The starting design is a 117-residue nanobody modelled against an AA1-like domain-containing protein from Penicillium. Its structures and binding effects are all computed, not measured, and may be mistaken. Numbering runs sequentially along each chain, without an antibody scheme.

Target sequence: MQLTSFIPVLLSTLSLTTAAPQGAPSVYKSNDLEIQGSPGGVAWRFDISAPSSENSPAFSTHCQGTSTNMTLCADKNITAQVRPLSDPHYNIWVQHHWAKWDGKYRQDFWQSGDVNVTKSTHHFQIKPNSFYGVA

Starting nanobody: EVQLVESGGGLVQTGGSLRLSCTASGSISNMLFHGWYRQVPGTQYELVAGIINFVKTVYEDSVKGRFTISRDNAKNTLYLQMNSLKPEDTGMYYCAGLSMSRGRISWGQGTQVTVSS

Modelled complex:
């Protein structure tokens, strides 16, 4: 789901904006994915990074977990979820949060995307396709 | 869609305290954002305090040290403890929440806080 602009609502209601920043979003990249499935659950880990873009800061962090729940990475602005599909396939979802202050007014942004992988995948990229904002 | 209901507003003297509550119709443990906004008439909404990315608390500078946000996941309730209230804290206080599911941010109806001098 691609968005072309970010427009906060200034009147009597705050609303979720669906507009993405102008320009191409940064691609999230990982080179060290490991996924292990078992009857008791799933264990997963990866490093992931993105350069800054026009409206989003850069990040580089380590993500790991032992469940399929949403999990904060070492950088708590980054959230990851490894979602099982039909064996041996998984979907990896990653979300980046950041905030801006304008005086005493705060805007929060979340950008996310996902990609399908397998247990044998070690490198992946995510092209973000969703954007939320709260002003 | 999660429904949010605020309570605990009222009239209080300068230096007094109030505790706002926001009860959700469903689980709050998976909310990406859950917090309090306020509006003084003629101004934009401003974030007072929030819980962001499940664990991060944020406060507007003028309320730091006086207000405390907390939640009770078992009761699906977000709280705002407001101490050392000042006349400039007067306004309509709204609870807002954003869940990870597709949809929109949910808003309560608001509760009035009035701080007399």
């Amino acid at each position: 789901m691609q968005l072309t602009s970010f427009i906060p609502v200034l009147l009597s209601t705050l609303s979720l904006t669906t507009a993405a920043p102008q320009g191409a979003p940064s691609v999230y990249k990982s080179n060290d994915l490991e996924i292990q499935g078992s009857p008791g659950g799933v264990a997963w880990r990866f490093d992931i990074s993105a350069p800054s873009s026009e409206n989003s800061p850069a990040f580089s962090t380590h993500c790991q977990g032992t469940s399929t729940n949403m999990t904060l990475c070492a950088d708590k602005n980054i959230t990851a979820q490894v979602r099982p599909l039909s064996d041996p396939h998984y979907n990896i979802w990653v979300q980046h949060h950041w905030a801006k202050w304008d005086g005493k007014y705060r805007q929060d942004f979340w950008q996310s995307g996902d990609v399908n992988v397998t247990k044998s995948t070690h490198h992946f990229q995510i092209k973000p396709n969703s954007f939320y904002g709260v002003a | 869609e999660v429904q949010l209901v605020e309570s605990g507003g009222g009239l209080v003297q300068t230096g007094g305290s109030l505790r706002l509550s926001c009860t959700a119709s469903g689980s709050i443990s998976n909310m990406l954002f859950h917090g309090w906004y306020r509006q003084v008439p003629g101004t934009q909404y401003e974030l007072v305090a929030g819980i962001i990315n499940f664990v991060k608390t944020v406060y507007e500078d003028s309320v730091k040290g006086r207000f405390t946000i907390s939640r009770d996941n078992a009761k699906n309730t977000l709280y705002l403890q407001m101490n050392s209230l000042k006349p400039e804290d007067t306004g309509m206080y709204y609870c807002a929440g954003l869940s990870m599911s597709r949809g929109r941010i949910s808003w309560g109806q608001g509760t009035q806080v009035t701080v007399s001098s």

The binder lies across a set of target strands and their neighbouring loops. Its Leu32 and Phe33 (CDR1), Ile52 (CDR2) and Leu98 (CDR3) gather around target Trp110. Binder Asn53 hydrogen-bonds to that tryptophan and to the backbone of target Lys76, while binder Phe54 and Val55 rest on target Met70 and Leu72. The framework also takes part, with a salt bridge from its Glu46 to target Lys104. Every substitution below is in the binder, and each design is built on and compared with the best design so far.

What happens with Ile52Leu + Val58Ser in CDR2? The pair is predicted to be damaging. Ile52 lies against target His97 and Trp110, and Val58 against target Arg106, but the new design cannot be placed reliably. Leucine moves the branch point and serine gives up nonpolar surface, so either could be responsible.

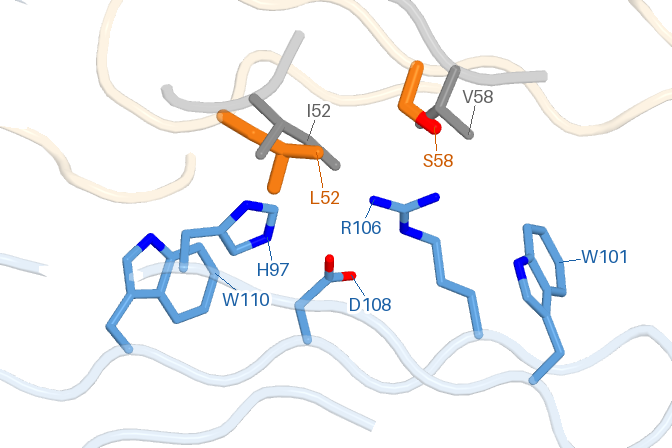
Ile52Leu + Val58Ser is shown near target His97, Arg106 and Trp110, with old side chains gray, new ones orange and target residues blue. These views use one predicted model apiece and draw its polar contacts as dashes; the description keeps to bonds found in a majority of the models.

How does Leu32Met + Ile105Val fare? It brings a predicted gain and becomes the best design so far. In CDR1, Leu32 contacts target Gln95 and Trp110, whereas Met32 contacts Trp110 and Tyr132, aromatic rings that suit a flexible, sulfur-containing chain. In CDR3, Ile105 rests on target Val134, while the shorter valine only grazes Val134 and Leu11. This design alone cannot show which substitution helps.

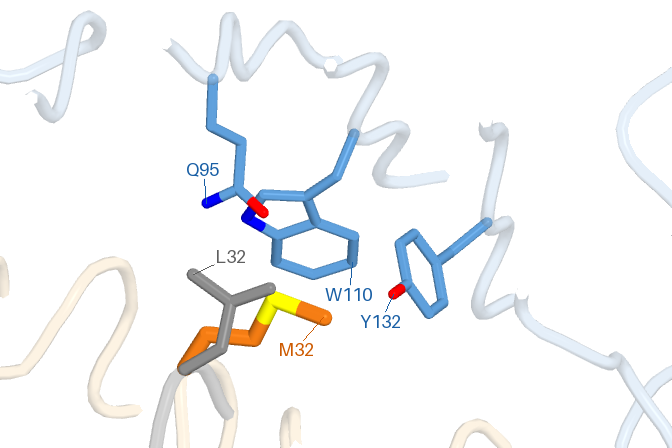
Leu32Met is shown with target Gln95, Trp110 and Tyr132.

What does Arg104Tyr do in CDR3? It is predicted to be tolerated, with no clear benefit, and is not kept. The arginine only brushes target Leu14, and the tyrosine finds no lasting partner, so this position seems peripheral. Elsewhere, binder Trp107 picks up target Leu14, and binder Asn53 loses its packing against target His97.

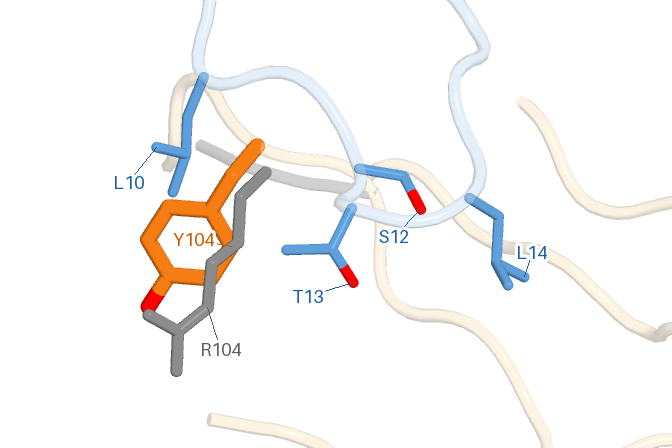
Arg104Tyr is shown with target Leu10, Ser12, Thr13 and Leu14.

What follows from Ile52Lys? The result is a large predicted loss. In the best design so far, Ile52 sits against target His97, and with lysine no dependable binding arrangement emerges. A long, charged chain is probably a poor match for a spot filled by a compact hydrocarbon.

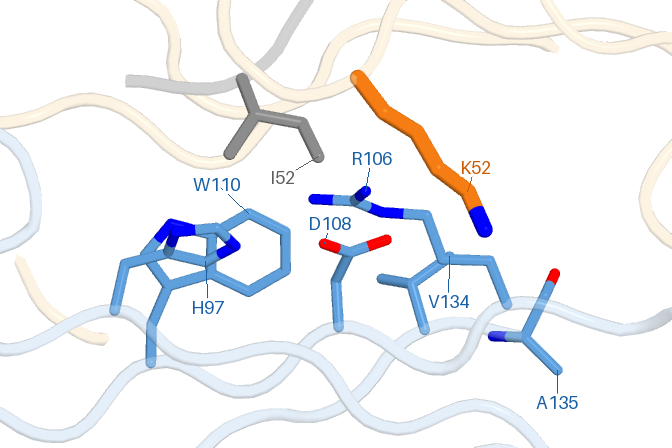
Ile52Lys is shown with target residues including His97, Arg106, Asp108 and Trp110.

How does the opposite charge, Ile52Glu, compare with the best design so far? It is predicted to be severely damaging. Isoleucine's contact with target His97 gives way to an uncertain placement of the binder. Since both charges fare badly, the cost may lie in stripping water from a charged group, whatever its sign.

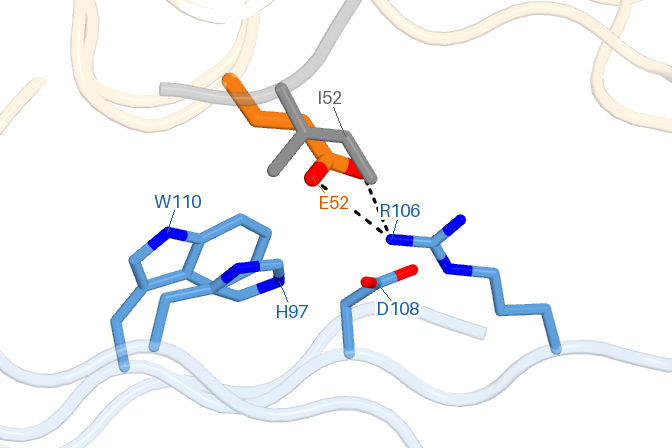
Ile52Glu is shown with target His97, Arg106, Asp108 and Trp110.

What is the effect of Ile52Pro? A large loss is predicted, again with no trustworthy placement to inspect. Proline is uncharged, but it restricts the backbone and has less reach than the isoleucine touching target His97. It may distort the CDR2 segment that carries the binder's Asn53, Phe54 and Val55.

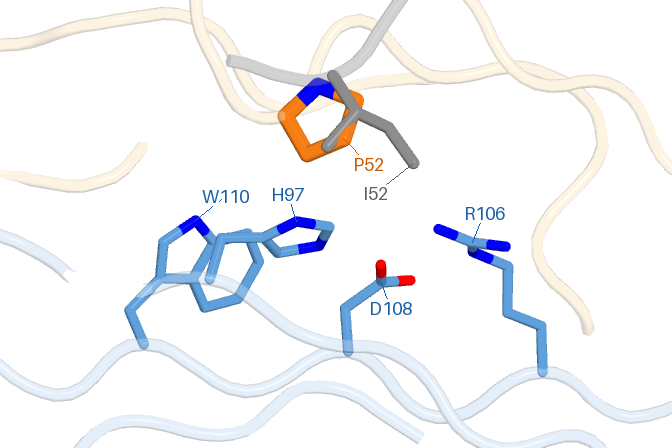
Ile52Pro is shown with target His97, Arg106, Asp108 and Trp110.

Where does Ile52Phe lead? It leads to a predicted loss, though a milder one than with lysine, glutamate or proline. The ring keeps isoleucine's contact with target His97 and also reaches Asp108 and Trp110. However, the binder shifts: its Tyr37 leaves target Ala135 and its Trp107 meets target Leu14. The bulk may be accommodated only at the expense of the overall fit, so touching more residues need not help.

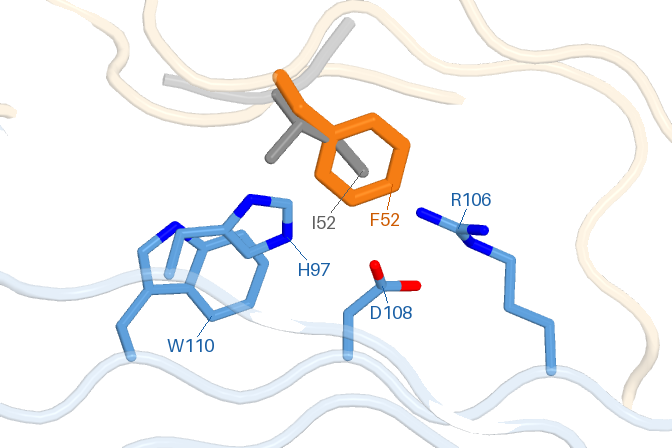
Ile52Phe is shown with target His97, Arg106, Asp108 and Trp110.

What about Lys56Arg + Val105Ile? This combination is predicted to be damaging. In CDR2, Lys56 hydrogen-bonds to target Asn77. Arginine keeps that bond, adds one to target His97 and leans on target Lys76, but it also brings its positive charge close to target Arg106. Position 105 trades glancing contacts with target Leu11 and Val134 for similar ones with Leu16 and Val134. Charge repulsion is a plausible cause, but the restored isoleucine may share the blame.

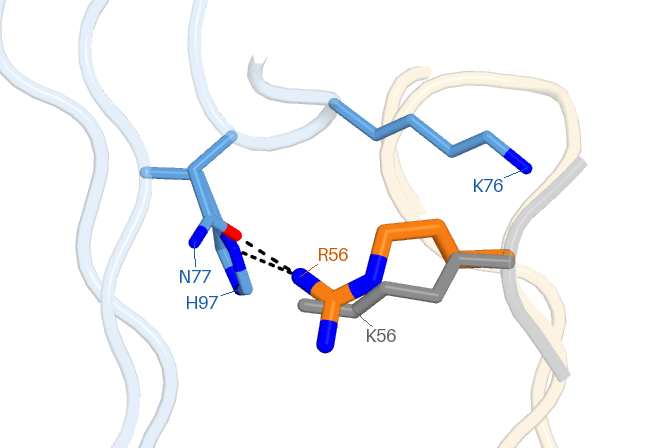
Lys56Arg is shown with target Lys76, Asn77 and His97.

How does Leu98Glu in CDR3 perform? It gives a large predicted loss. Leucine lies against target Trp110, and the glutamate design has no reliable bound position. Putting a carboxylate against the tryptophan would replace hydrophobic packing with a group that prefers water, which may explain the result.

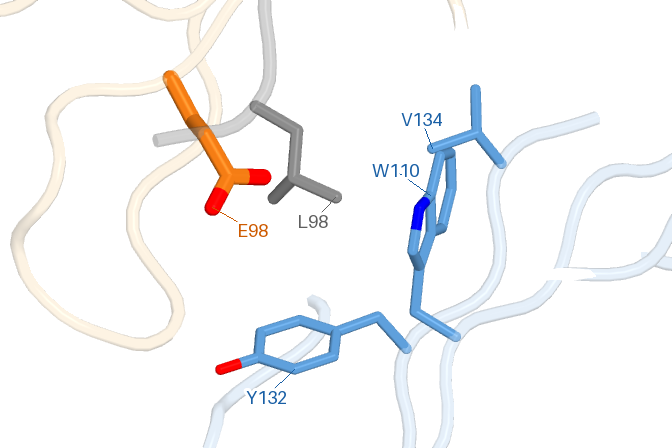
Leu98Glu is shown with the variant laid onto the earlier design's pose, beside target Trp110, Tyr132 and Val134.

What comes of Ile52Tyr + Val105Trp? Together they are predicted to be strongly damaging. Ile52 contacts target His97 and Val105 skims target Leu11 and Val134, while the positions of the new rings remain uncertain. Crowding at position 52 would agree with the phenylalanine result, but the two substitutions cannot be separated.

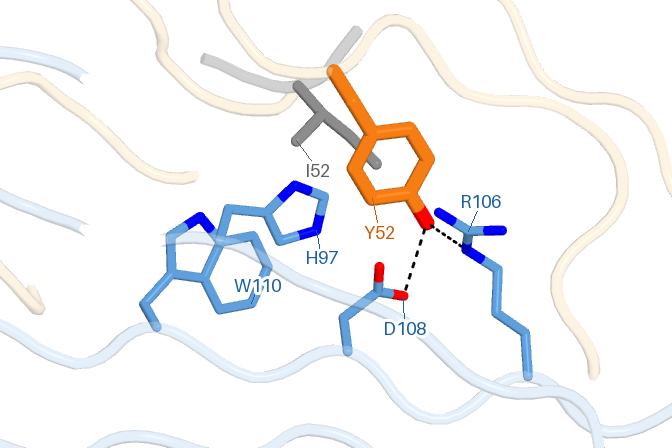
Ile52Tyr is shown with target His97, Arg106, Asp108 and Trp110.

What does the reversion Met32Leu do? The prediction is essentially unchanged, and Met32 stays. Leucine now touches target Trp110 and Tyr132 just as methionine does, while the binder shifts and its Lys56 gains a hydrogen bond to target His97. This design differs from the start only by Ile105Val, which suggests that the valine accounts for much of the earlier gain, although its faint contacts do not show why.

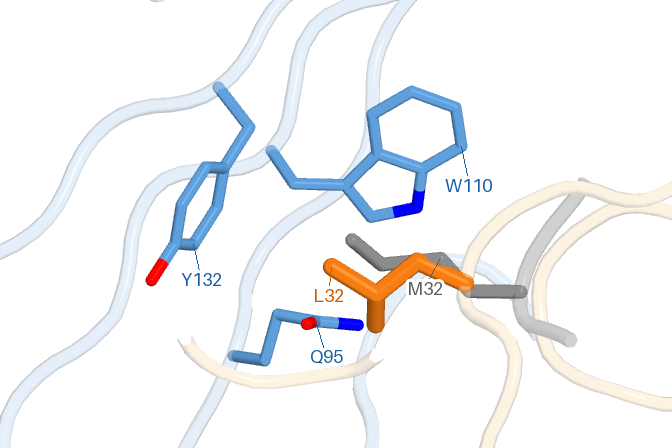
Met32Leu is shown with target Gln95, Trp110 and Tyr132.

How does Gly103His in CDR3 turn out? It is predicted to be tolerated but offers no advantage, so glycine remains. Gly103 makes only a marginal contact with target Tyr132, and histidine makes no consistent one. Like its neighbour at position 104, it appears to lie outside the main interface.

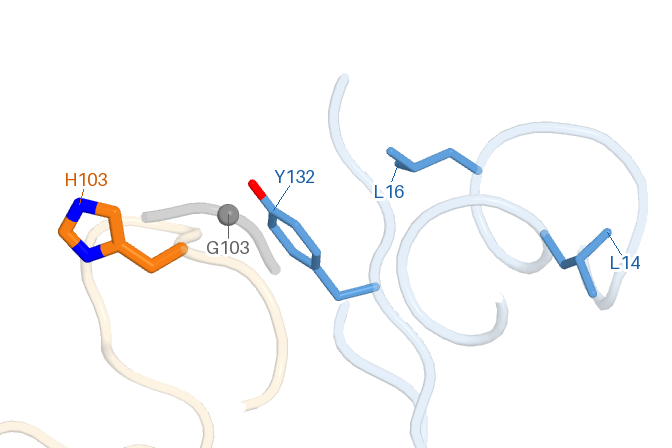
Gly103His is shown with target Leu14, Leu16 and Tyr132.

What changes with Phe33Met in CDR1? It is predicted to be advantageous, and this becomes the best design so far. Both side chains contact target Trp110 and Val134, but flexible methionine may settle between them more easily than a rigid ring. Binder Tyr37 and Trp107 also gain contact with target Leu14, while Tyr37 loses target Ala135. Trp107 reaches Leu14 in designs with no predicted gain too, so that contact alone is an unlikely explanation.

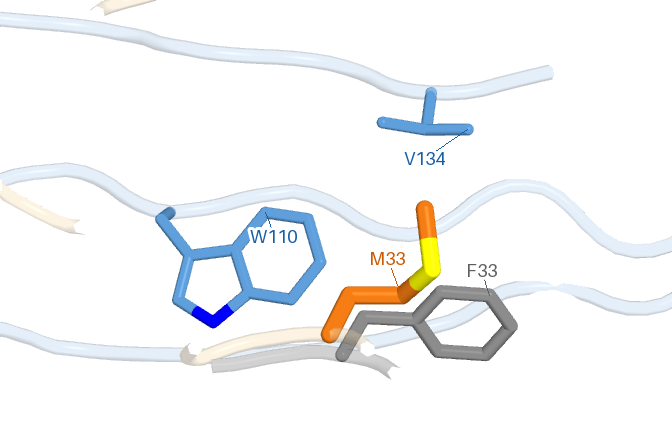
Phe33Met is shown with target Trp110 and Val134.

What is the result of Met32Ile? It is predicted to be tolerated, with little difference either way, and is not carried forward. Methionine touches target Trp110 and Tyr132, whereas isoleucine keeps only Trp110. With methionine, leucine and isoleucine all faring similarly, nonpolar contact with the tryptophan seems to matter more than exact shape.

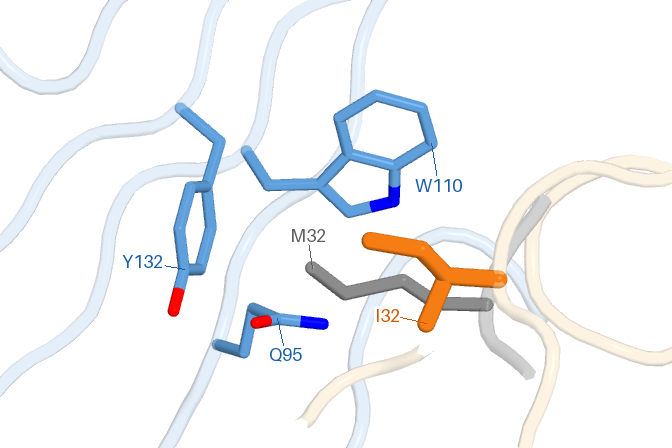
Met32Ile is shown with target Gln95, Trp110 and Tyr132.

How does Val58Pro affect the design? It produces a predicted loss. Valine rests on target Trp101 and Arg106, while proline holds no persistent contact and the binder moves. Binder Ile52 gains target Asp108 and Trp110, and binder Tyr37 swaps target Leu14 for Val134. Meanwhile, binder Met32 and Glu46 lose their packing against target Tyr132 and Lys104, respectively. The valine probably helps seat this side of the interface, which would also fit the earlier loss in the design containing Ser58.

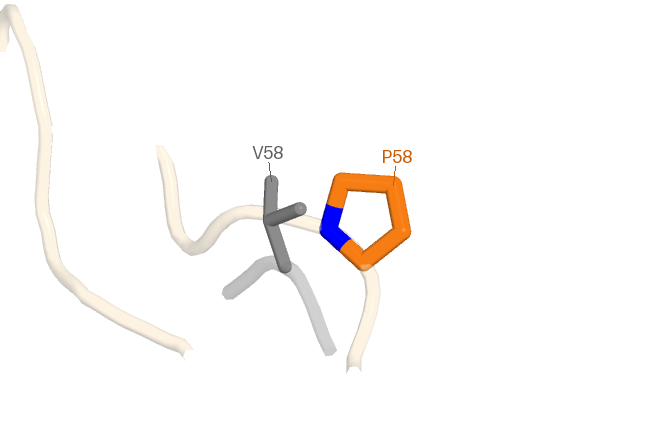
Val58Pro is shown with the old binder laid onto the new pose, with no target residue close enough to be drawn.

What does Met100Gln do in CDR3? It is predicted to be advantageous and is kept. Glutamine is similar in length to methionine and retains its contacts with target Met70 and Trp93, while binder Phe54 gains contact with target Thr79. The amide may suit a partly exposed spot, but no new hydrogen bond appears, so the contacts explain the gain only in part.

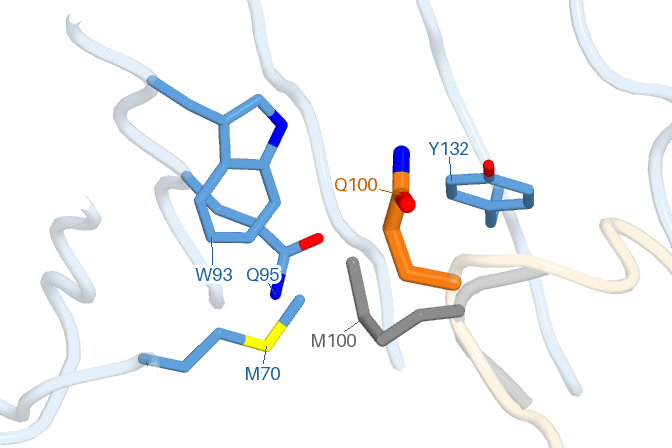
Met100Gln is shown with target Met70, Trp93, Gln95 and Tyr132.

The best design overall carries Leu32Met + Phe33Met + Met100Gln + Ile105Val. It shows a large predicted gain over the start, although confidence in its modelled interface is only moderate.

Final nanobody: EVQLVESGGGLVQTGGSLRLSCTASGSISNMMMHGWYRQVPGTQYELVAGIINFVKTVYEDSVKGRFTISRDNAKNTLYLQMNSLKPEDTGMYYCAGLSQSRGRVSWGQGTQVTVSS

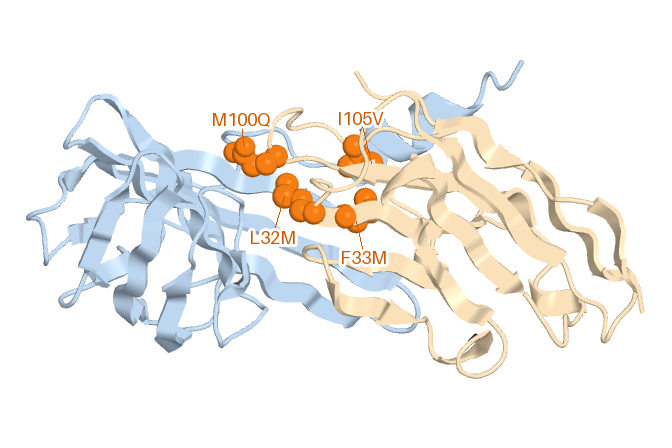
The whole final complex is shown with the target pale blue, the binder pale orange and the side chains that differ from the start as orange spheres.

The predictions favor nonpolar side chains around target Trp110: methionine, leucine or isoleucine at binder position 32, methionine over phenylalanine at 33, and leucine rather than glutamate at 98. They favor isoleucine at 52 against target His97, valine at 58 against target Trp101 and Arg106, and glutamine over methionine at 100 beside target Met70 and Trp93. Valine at 105, near target Val134, is a more tentative preference, and binder positions 103 and 104 appear to contribute little.

The modelled interface also relies on binder Asn53 and Lys56 for hydrogen bonds, Phe54 and Val55 for packing, and Glu46 for its salt bridge to target Lys104, though none of these is changed on its own. The predictions argue against charge, proline or an aromatic ring at binder position 52, negative charge at 98, proline at 58 and, less certainly, an arginine at 56 that approaches target Arg106.